Q: The target is a bacterial pyridoxamine 5'-phosphate oxidase putative domain-containing protein.

Target sequence: MADLHEIAPSFVEMAHQIVWCTVSTVDSSDRPRSRVLHPLWEWQDGELTGWILTGATPAKRAHLARSPHVACNYWTPSHDTCLAECHAEWVADLDTKTRIWNLFREAPEPLGYDPGGIGVPGWTGPDAPTVALLRLRPWRLRVLPGENLAKGVPVTSWRA

Starting binder: MTDAEYMRAKREQLAEILRKYSPEALQRAAELSPTDFEATQLTFGVVFLTQEVAEDEDWEAEQ

The two are predicted to dock like this:
């Protein structure tokens, strides 16, 4: 099992190239529920943090109020795969929302985009009431480059 | 904005985007290089709205 320092850079690199992530929550009947989102991951000061700008839909609010556990799974046709299993929390702090709003705008392609320019109703700036932010704190990571399948190299993993 | 108002706004905006852009334009935007800023913006918006509208509809049907 790798240390966090060993796995986090390759996780971030792979996740930011794939972009689109199946994010799973748990509903009131203990069923997994999923949707496609595009987290941004920050590796700094020995800590890996995930960020999602999204709508706080009734479903997401209900699921996360009951259970803060989410799974983030990435796959691409090259068979690169990576996974983060996280605790999720809503972040209302405007300074943090503004920083993350700008971080998405400044991120390199393919991840970077202008959150105010994609047509989401009311998304005029990070202070808009319909802009919600999730902070993800991973407790388990997995990274498997697709090229390693032919080599028989074991998956790289970490657990808190 | 109430949940119902926001659900309706998202549904209406997605419908507007789908009406404004031909099926061929939407397919080409999905196939364009990530370095094309306008295609990237369209893709992020369509994915966002599609996922949220579907999630809202599932939620309402399950109440």
């Amino acid at each position: 099992m790798a240390d966090l320092h060993e796995i986090a850079p390759s996780f971030v690199e792979m996740a930011h190239q794939i972009v689109w992530c199946t994010v799973s929550t748990v509903d009131s009947s203990d069923r997994p529920r999923s949707r496609v989102l595009h987290p941004l991951w920050e590796w700094q000061d020995g800590e890996l943090t995930g960020w999602i700008l999204t709508g706080a839909t009734p479903a997401k609010r209900a699921h996360l109020a009951r259970s803060p556990h989410v799974a983030c799974n990435y796959w691409t046709p090259s068979h690169d795969t990576c996974l983060a299993e996280c605790h999720a929390e809503w972040v209302a702090d405007l300074d943090t929302k503004t920083r993350i709003w700008n971080l998405f705008r400044e991120a390199p392609e393919p991840l970077g985009y202008d959150p105010g320019g994609i047509g989401v109703p009311g998304w005029t700036g990070p202070d808009a009431p319909t802009v919600a932010l999730l902070r993800l704190r991973p407790w388990r990571l997995r990274v498997l480059p697709g090229e390693n399948l032919a080599k028989g190299v074991p998956v790289t993993s970490w657990r808190a | 904005m109430t949940d119902a108002e926001y659900m309706r706004a998202k549904r209406e905006q997605l419908a507007e985007i789908l009406r404004k852009y031909s099926p061929e334009a939407l397919q080409r935007a999905a196939e364009l290089s990530p370095t094309d800023f306008e295609a990237t913006q369209l893709t992020f918006g369509v994915v966002f709205l599609t996922q949220e509208v579907a999630e809202d509809e599932d939620w309402e049907a399950e109440q």

A: All structures and outcomes here are computational predictions for the interface, not measurements.

Q: Up, down or flat: how does F44V+E52Q in the binder affect binding?

A: Up, by prediction, so this becomes the working design. Valine keeps target W20 and Y113, trading V19, H38 and L111 for I118. Binder F48 leaves target T54 for W20 and H38, perhaps using the vacated room. Q52 loses hydrogen bonds to target T54 and G55 and a salt bridge to K60, so the repacking may outweigh a polar loss.

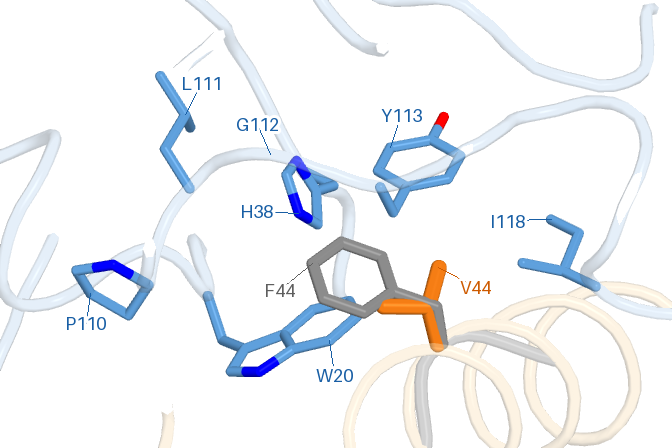
Binder F44V near target W20, H38, Y113 and I118, with the old side chain gray, the new one orange and target residues blue. Each close-up shows one of several predicted models, with close polar atoms joined by dashes; the text counts only contacts that most of the models share.

Q: Which direction does binding move with D3P+L49S+W59K?

A: Sharply downward in the prediction, with no reliable placement of the binder. In the working design, D3 pairs with target R61, L49 touches target V120, and W59 covers target P58, A59 and A62. Removing that charge and two nonpolar side chains plausibly undermines several supports at once.

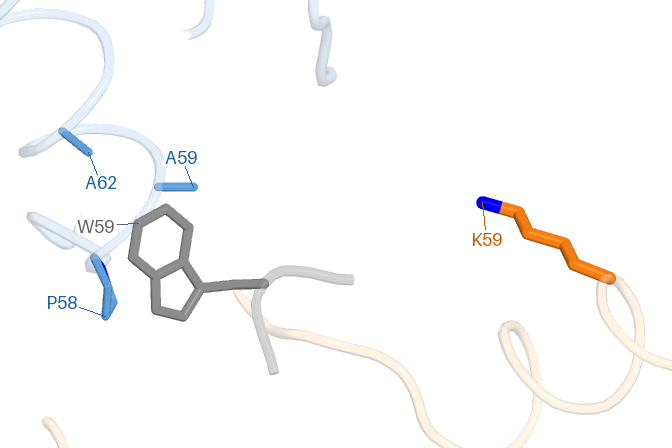
Binder W59K, overlaid on the working design's pose, beside target P58, A59 and A62.

Q: Y6I+L49Y: keep or toss?

A: Toss; predicted binding is much worse. Binder Y6 hydrogen-bonds to the backbone of target P121 and rests against P121 and T130, whereas isoleucine makes no lasting contact. Y49 meets target P121 in place of V120. Binder D3 and M7 also lose their contacts, suggesting that the first helix loosens.

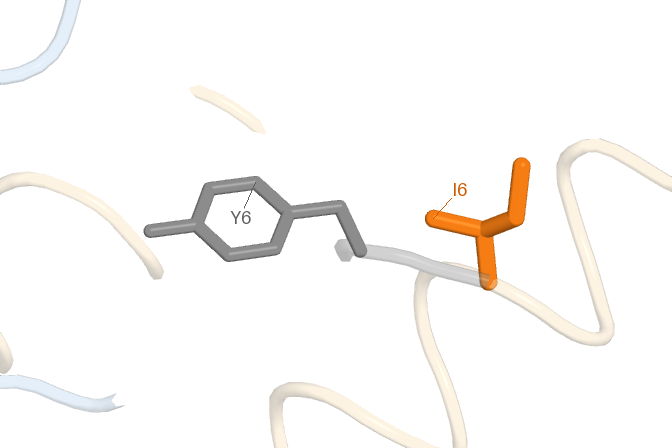
Binder Y6I, with the old binder overlaid on the new pose and no target residue near enough to draw.

Q: Does V44T+Q51E+Q52D improve affinity?

A: Yes, predicted affinity improves greatly, and all three mutations carry forward. D52 restores the salt bridge to target K60. T44 keeps valine's neighbors, target W20, Y113 and I118, and E51 retains the hydrogen bond to the backbone of target V36. Extra negative charge may suit a surface bearing R35 and K60, though no single mutation can take the credit.

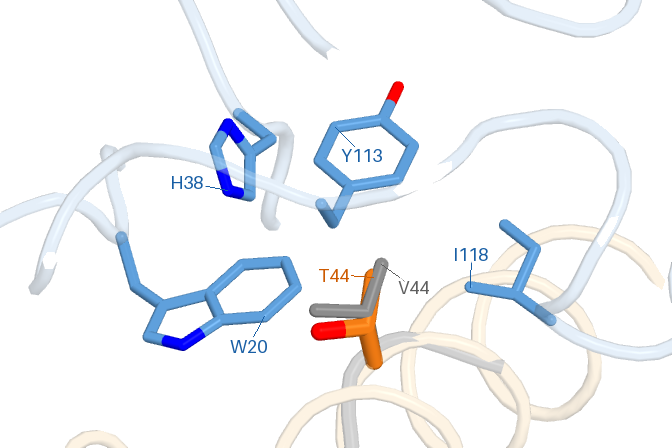
Binder V44T among target W20, H38, Y113 and I118.

Q: Is A9M+F48W+E51I beneficial, detrimental or neutral?

A: Neutral, as modelled, so the working design stays. M9 still touches target P121. The larger W48 keeps target V120 and W123 but exchanges W20, H38, Y113 and I118 for T54 and G55. I51 gives up the bond to target V36 and lies against R35, while binder Q13 gains a backbone bond at target G119. Gains and losses may cancel.

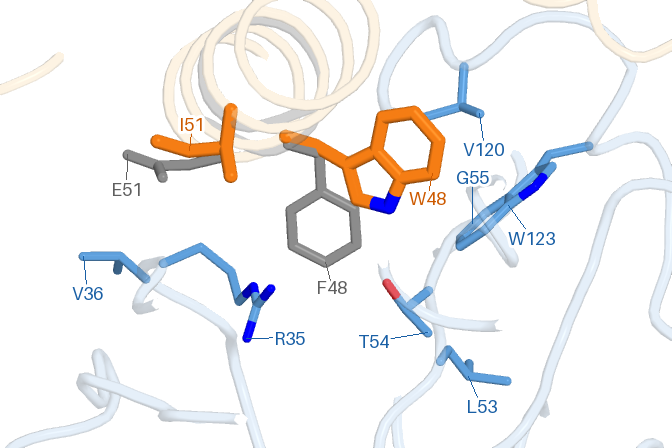
Binder F48W+E51I with target R35, V36, T54, G55, V120 and W123.

Q: Does T44V+E51N+D52E gain or lose affinity against the working design?

A: It loses predicted affinity and is set aside. V44 adds target H38, N51 keeps the bond to target V36, and E52 gains bonds to target T54 and G55 while still pairing with K60. Those contacts do not explain a drop. Possible costs are the lost charge at binder position 51 and binder F48 leaving target W20, H38 and Y113.

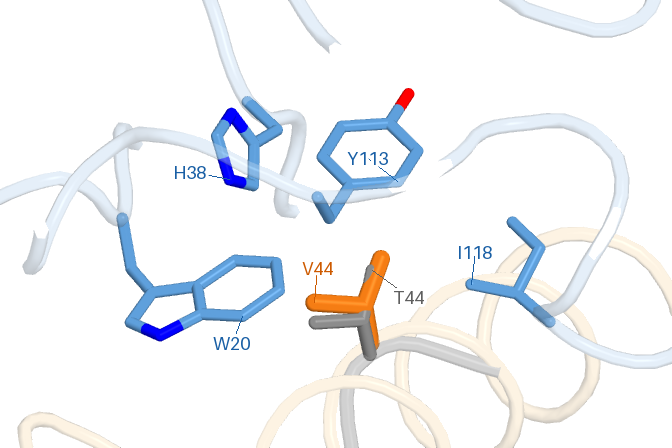
Binder T44V beside target W20, H38, Y113 and I118.

Q: Up, down or flat for Q41V+F48L?

A: Far down, by prediction. Binder Q41 hydrogen-bonds to the backbone of target D114 and G117, which a valine side chain cannot do. Binder F48 touches target W20, H38, Y113, I118, V120 and W123, while leucine holds only W20. Both a polar anchor and a ring suited to this largely aromatic hollow disappear, and either loss could matter.

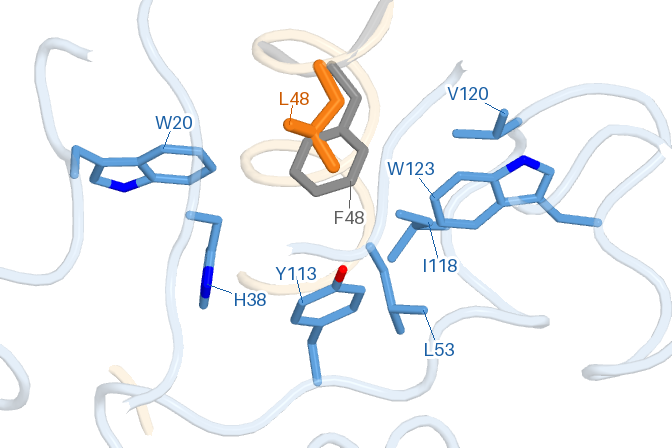
Binder F48L amid target W20, H38, Y113, I118, V120 and W123.

Q: Which way does binding move with Q13K+T44I+E57L?

A: Nowhere; computed binding stays about level, and nothing is adopted. K13 keeps target P121 and adds G119. I44 keeps threonine's partners and adds target H38, suggesting that the hydroxyl is dispensable. Binder position 57 has no consistent target contact with either side chain.

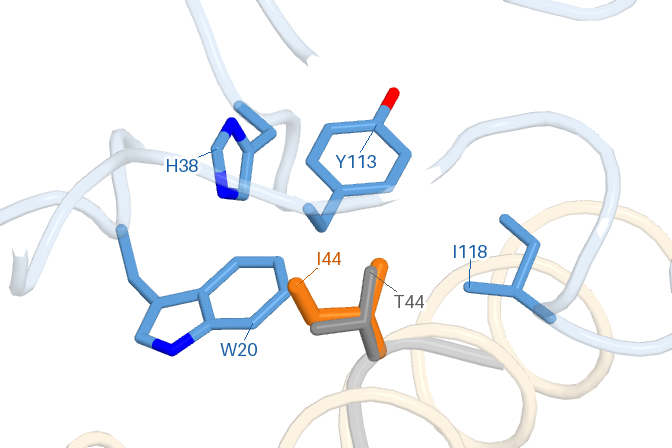
Binder T44I near target W20, H38, Y113 and I118.

Q: G45L+E51Q: keep or toss?

A: Toss; modelled binding worsens. Binder G45 only grazes target I118, and leucine reaches I118, G119 and V120. However, binder Q41 loses its bond to target G117 and binder F48 loses target I118, so the bulk may displace useful neighbors. Q51 preserves the bond to target V36 but drops the negative charge, another possible cost.

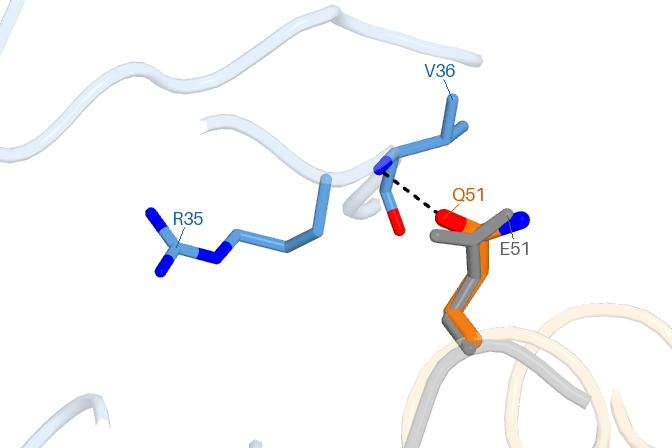
Binder E51Q beside target R35 and V36.

Q: Can you tell me whether Y6F+T44V improves affinity?

A: It does not; predicted affinity drops. F6 lies against target G55, V120, P121 and T130, but without tyrosine's hydroxyl it loses the bond to the P121 backbone. Binder Q13 also leaves that proline. Since V44 keeps the same partners as threonine, the missing bond is the likelier cause.

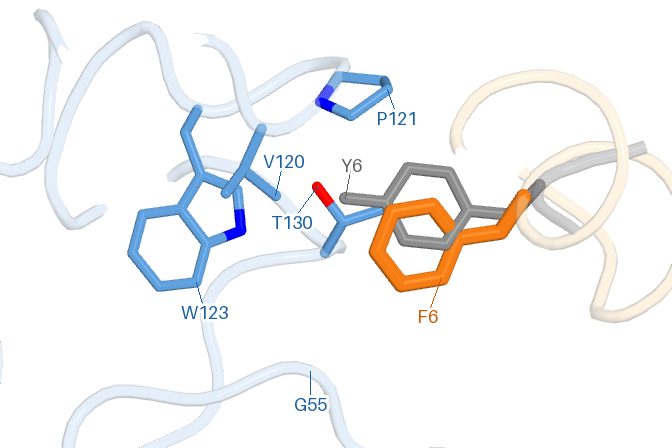
Binder Y6F with target G55, V120, P121, W123 and T130.

Q: Choose a label for P34V+D58E+E62R: beneficial, detrimental or neutral.

A: Strongly detrimental, as predicted. Binder E62 forms a salt bridge with target R33. Arginine pairs with target D27 instead but brings positive charge near R31 and R33, which probably repel it. E58 picks up a bridge to target R33 without rescuing the mutant, and V34, in a binder loop, still touches target P110. Binder Y6 also loses its hydrogen bond.

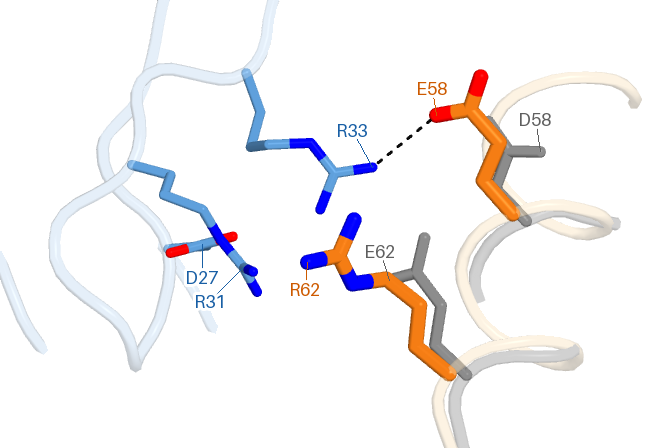
Binder D58E+E62R near target D27, R31 and R33.

Q: Does T40R+D52E gain or lose affinity?

A: It gains predicted affinity and becomes the working design. Binder T40 hardly reaches target G112, while the long arginine bonds to that backbone and lies against the acidic E109. E52, the starting residue, reaches target T54 and G55 for hydrogen bonds and keeps the K60 bridge. Binder F48 shifts from target W20, H38 and Y113 to T54. D52E also appears in an earlier losing mutant, so R40 may matter more, though neither is isolated.

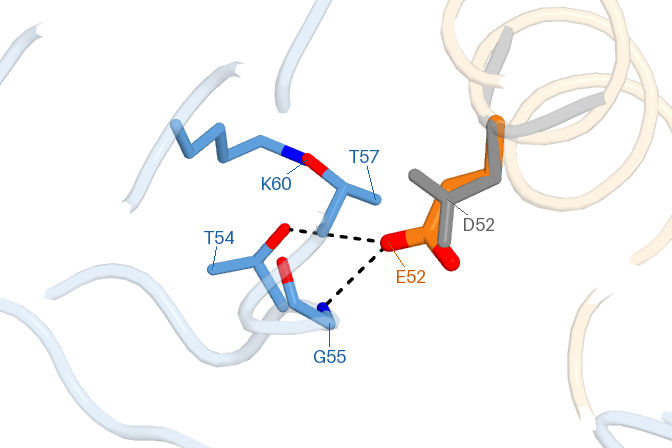
Binder D52E with target T54, G55, T57 and K60.

Q: Up, down or flat with K10T+G45Q?

A: Flat, by prediction, leaving the working design as it is. T10 touches target P121 as lysine does, and Q45 settles against target I118. Binder Y6 loses its hydrogen bond but gains target T57 and V120, so new packing may offset losses along the first helix.

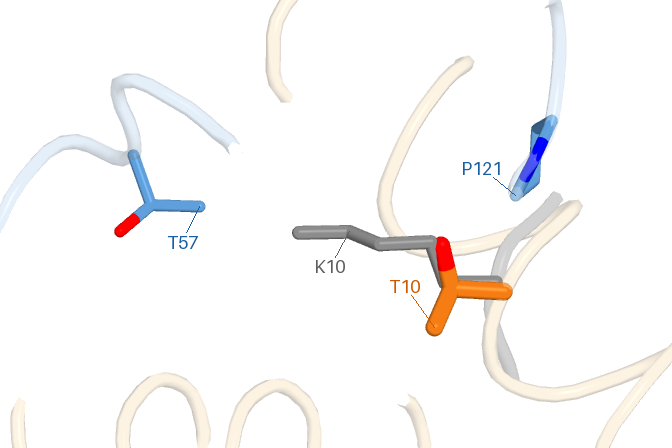
Binder K10T near target T57 and P121.

Q: Where does binding go with R40Y+L49K+E51D?

A: Steeply downward in the prediction, and the bound arrangement is too uncertain to read contacts from. Tyrosine removes the arginine that bonds to target G112, and lysine puts a charge where binder L49 skirts target G119, V120 and P121. Aspartate might hold target V36 poorly, although the similarly short asparagine reaches it. The blame cannot be divided.

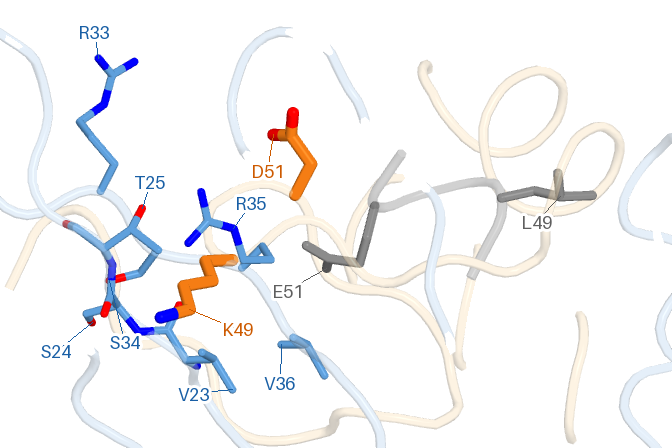
Binder L49K+E51D, overlaid on the working design's pose, with target R33, S34, R35 and V36.

Q: A9L+L49W: keep or toss?

A: Toss; binding is predicted to weaken. W49 bonds to the backbone of target G119 and presses on V120 and P121, which leucine only brushes. L9, however, loses alanine's contact with target P121. Two larger side chains may crowd this target loop, despite the added bond.

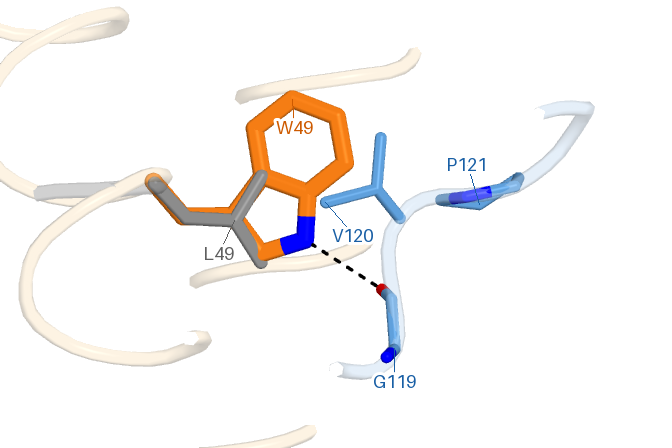
Binder L49W against target G119, V120 and P121.

Q: Does F37Y+E62D improve affinity?

A: No, predicted affinity is steady, and the mutant is not retained. Either ring at binder position 37 only skims target D114. D62 keeps the salt bridge to target R33, suggesting that charge matters more than length there.

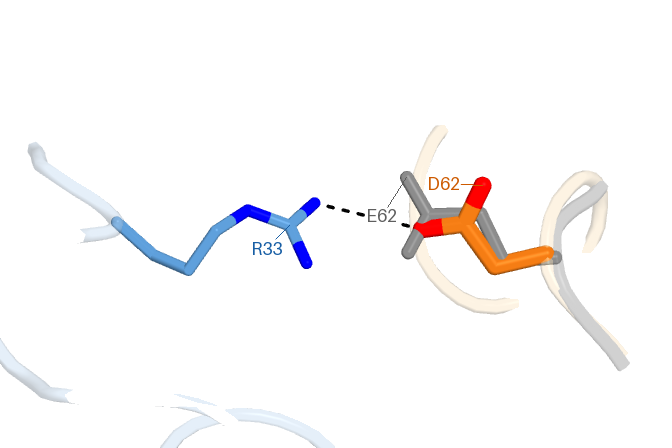
Binder E62D beside target R33.

Q: Beneficial, detrimental or neutral: P34R+T44V?

A: Neutral, as computed, so the working design stands. Binder P34 sits at the edge of target E109 and P110, while arginine leans on P110 and hydrogen-bonds to target Q17. V44 keeps threonine's partners, and binder F48 returns from target T54 to W20, H38 and Y113. The contacts do not explain why the new bonds bring no gain.

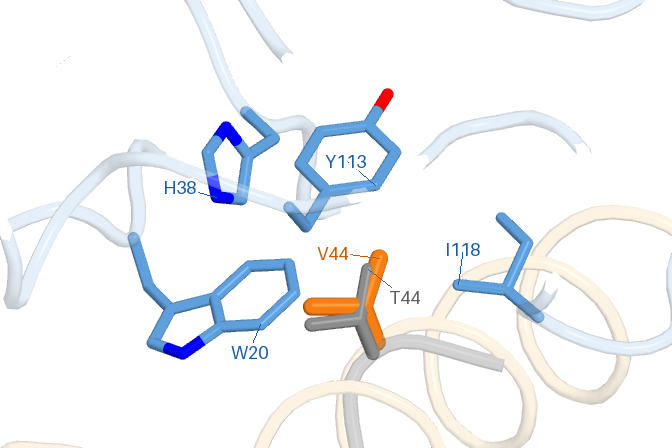
Binder T44V with target W20, H38, Y113 and I118.

Q: Which design is best overall?

A: The working design reached with T40R+D52E. It differs from the start by T40R+F44T+Q51E and is predicted to bind far better.

Its sequence: MTDAEYMRAKREQLAEILRKYSPEALQRAAELSPTDFEARQLTTGVVFLTEEVAEDEDWEAEQ

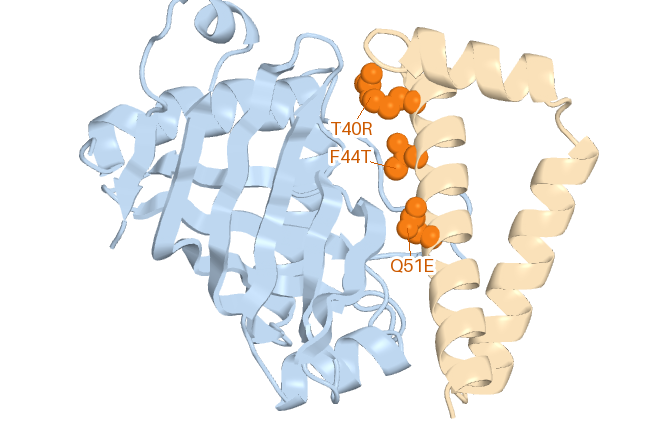
The whole final complex, with the target pale blue, the binder pale orange and the side chains of T40R+F44T+Q51E as orange spheres.

Q: What does this target want from a binder?

A: The predictions favor a third helix with a snug center and polar anchors on either side, though the mutations come in groups and each preference is an inference. At the center, they favor an aromatic residue at binder position 48 and a beta-branched one at 44, whether threonine, valine or isoleucine, against target W20, Y113 and I118. On one side, binder R40 and Q41 offer long polar side chains to the backbone of target G112, D114 and G117. On the other, binder E51 bonds to target V36, and acids at binder positions 52, 55 and 62 meet target K60, R35 and R33.

In the first helix, they favor tyrosine at position 6 against target P121, while binder D3 and M7, together with W59 of the third helix, hold the target helix around P58. Leucine is the safest choice at binder position 49, since every replacement appears in a mutant predicted to bind worse. The predictions argue against positive charge at binder position 62, losing the rings at 6 or 48, stripping the amide from 41, and assuming that more bulk against the target's G119 to P121 loop will help.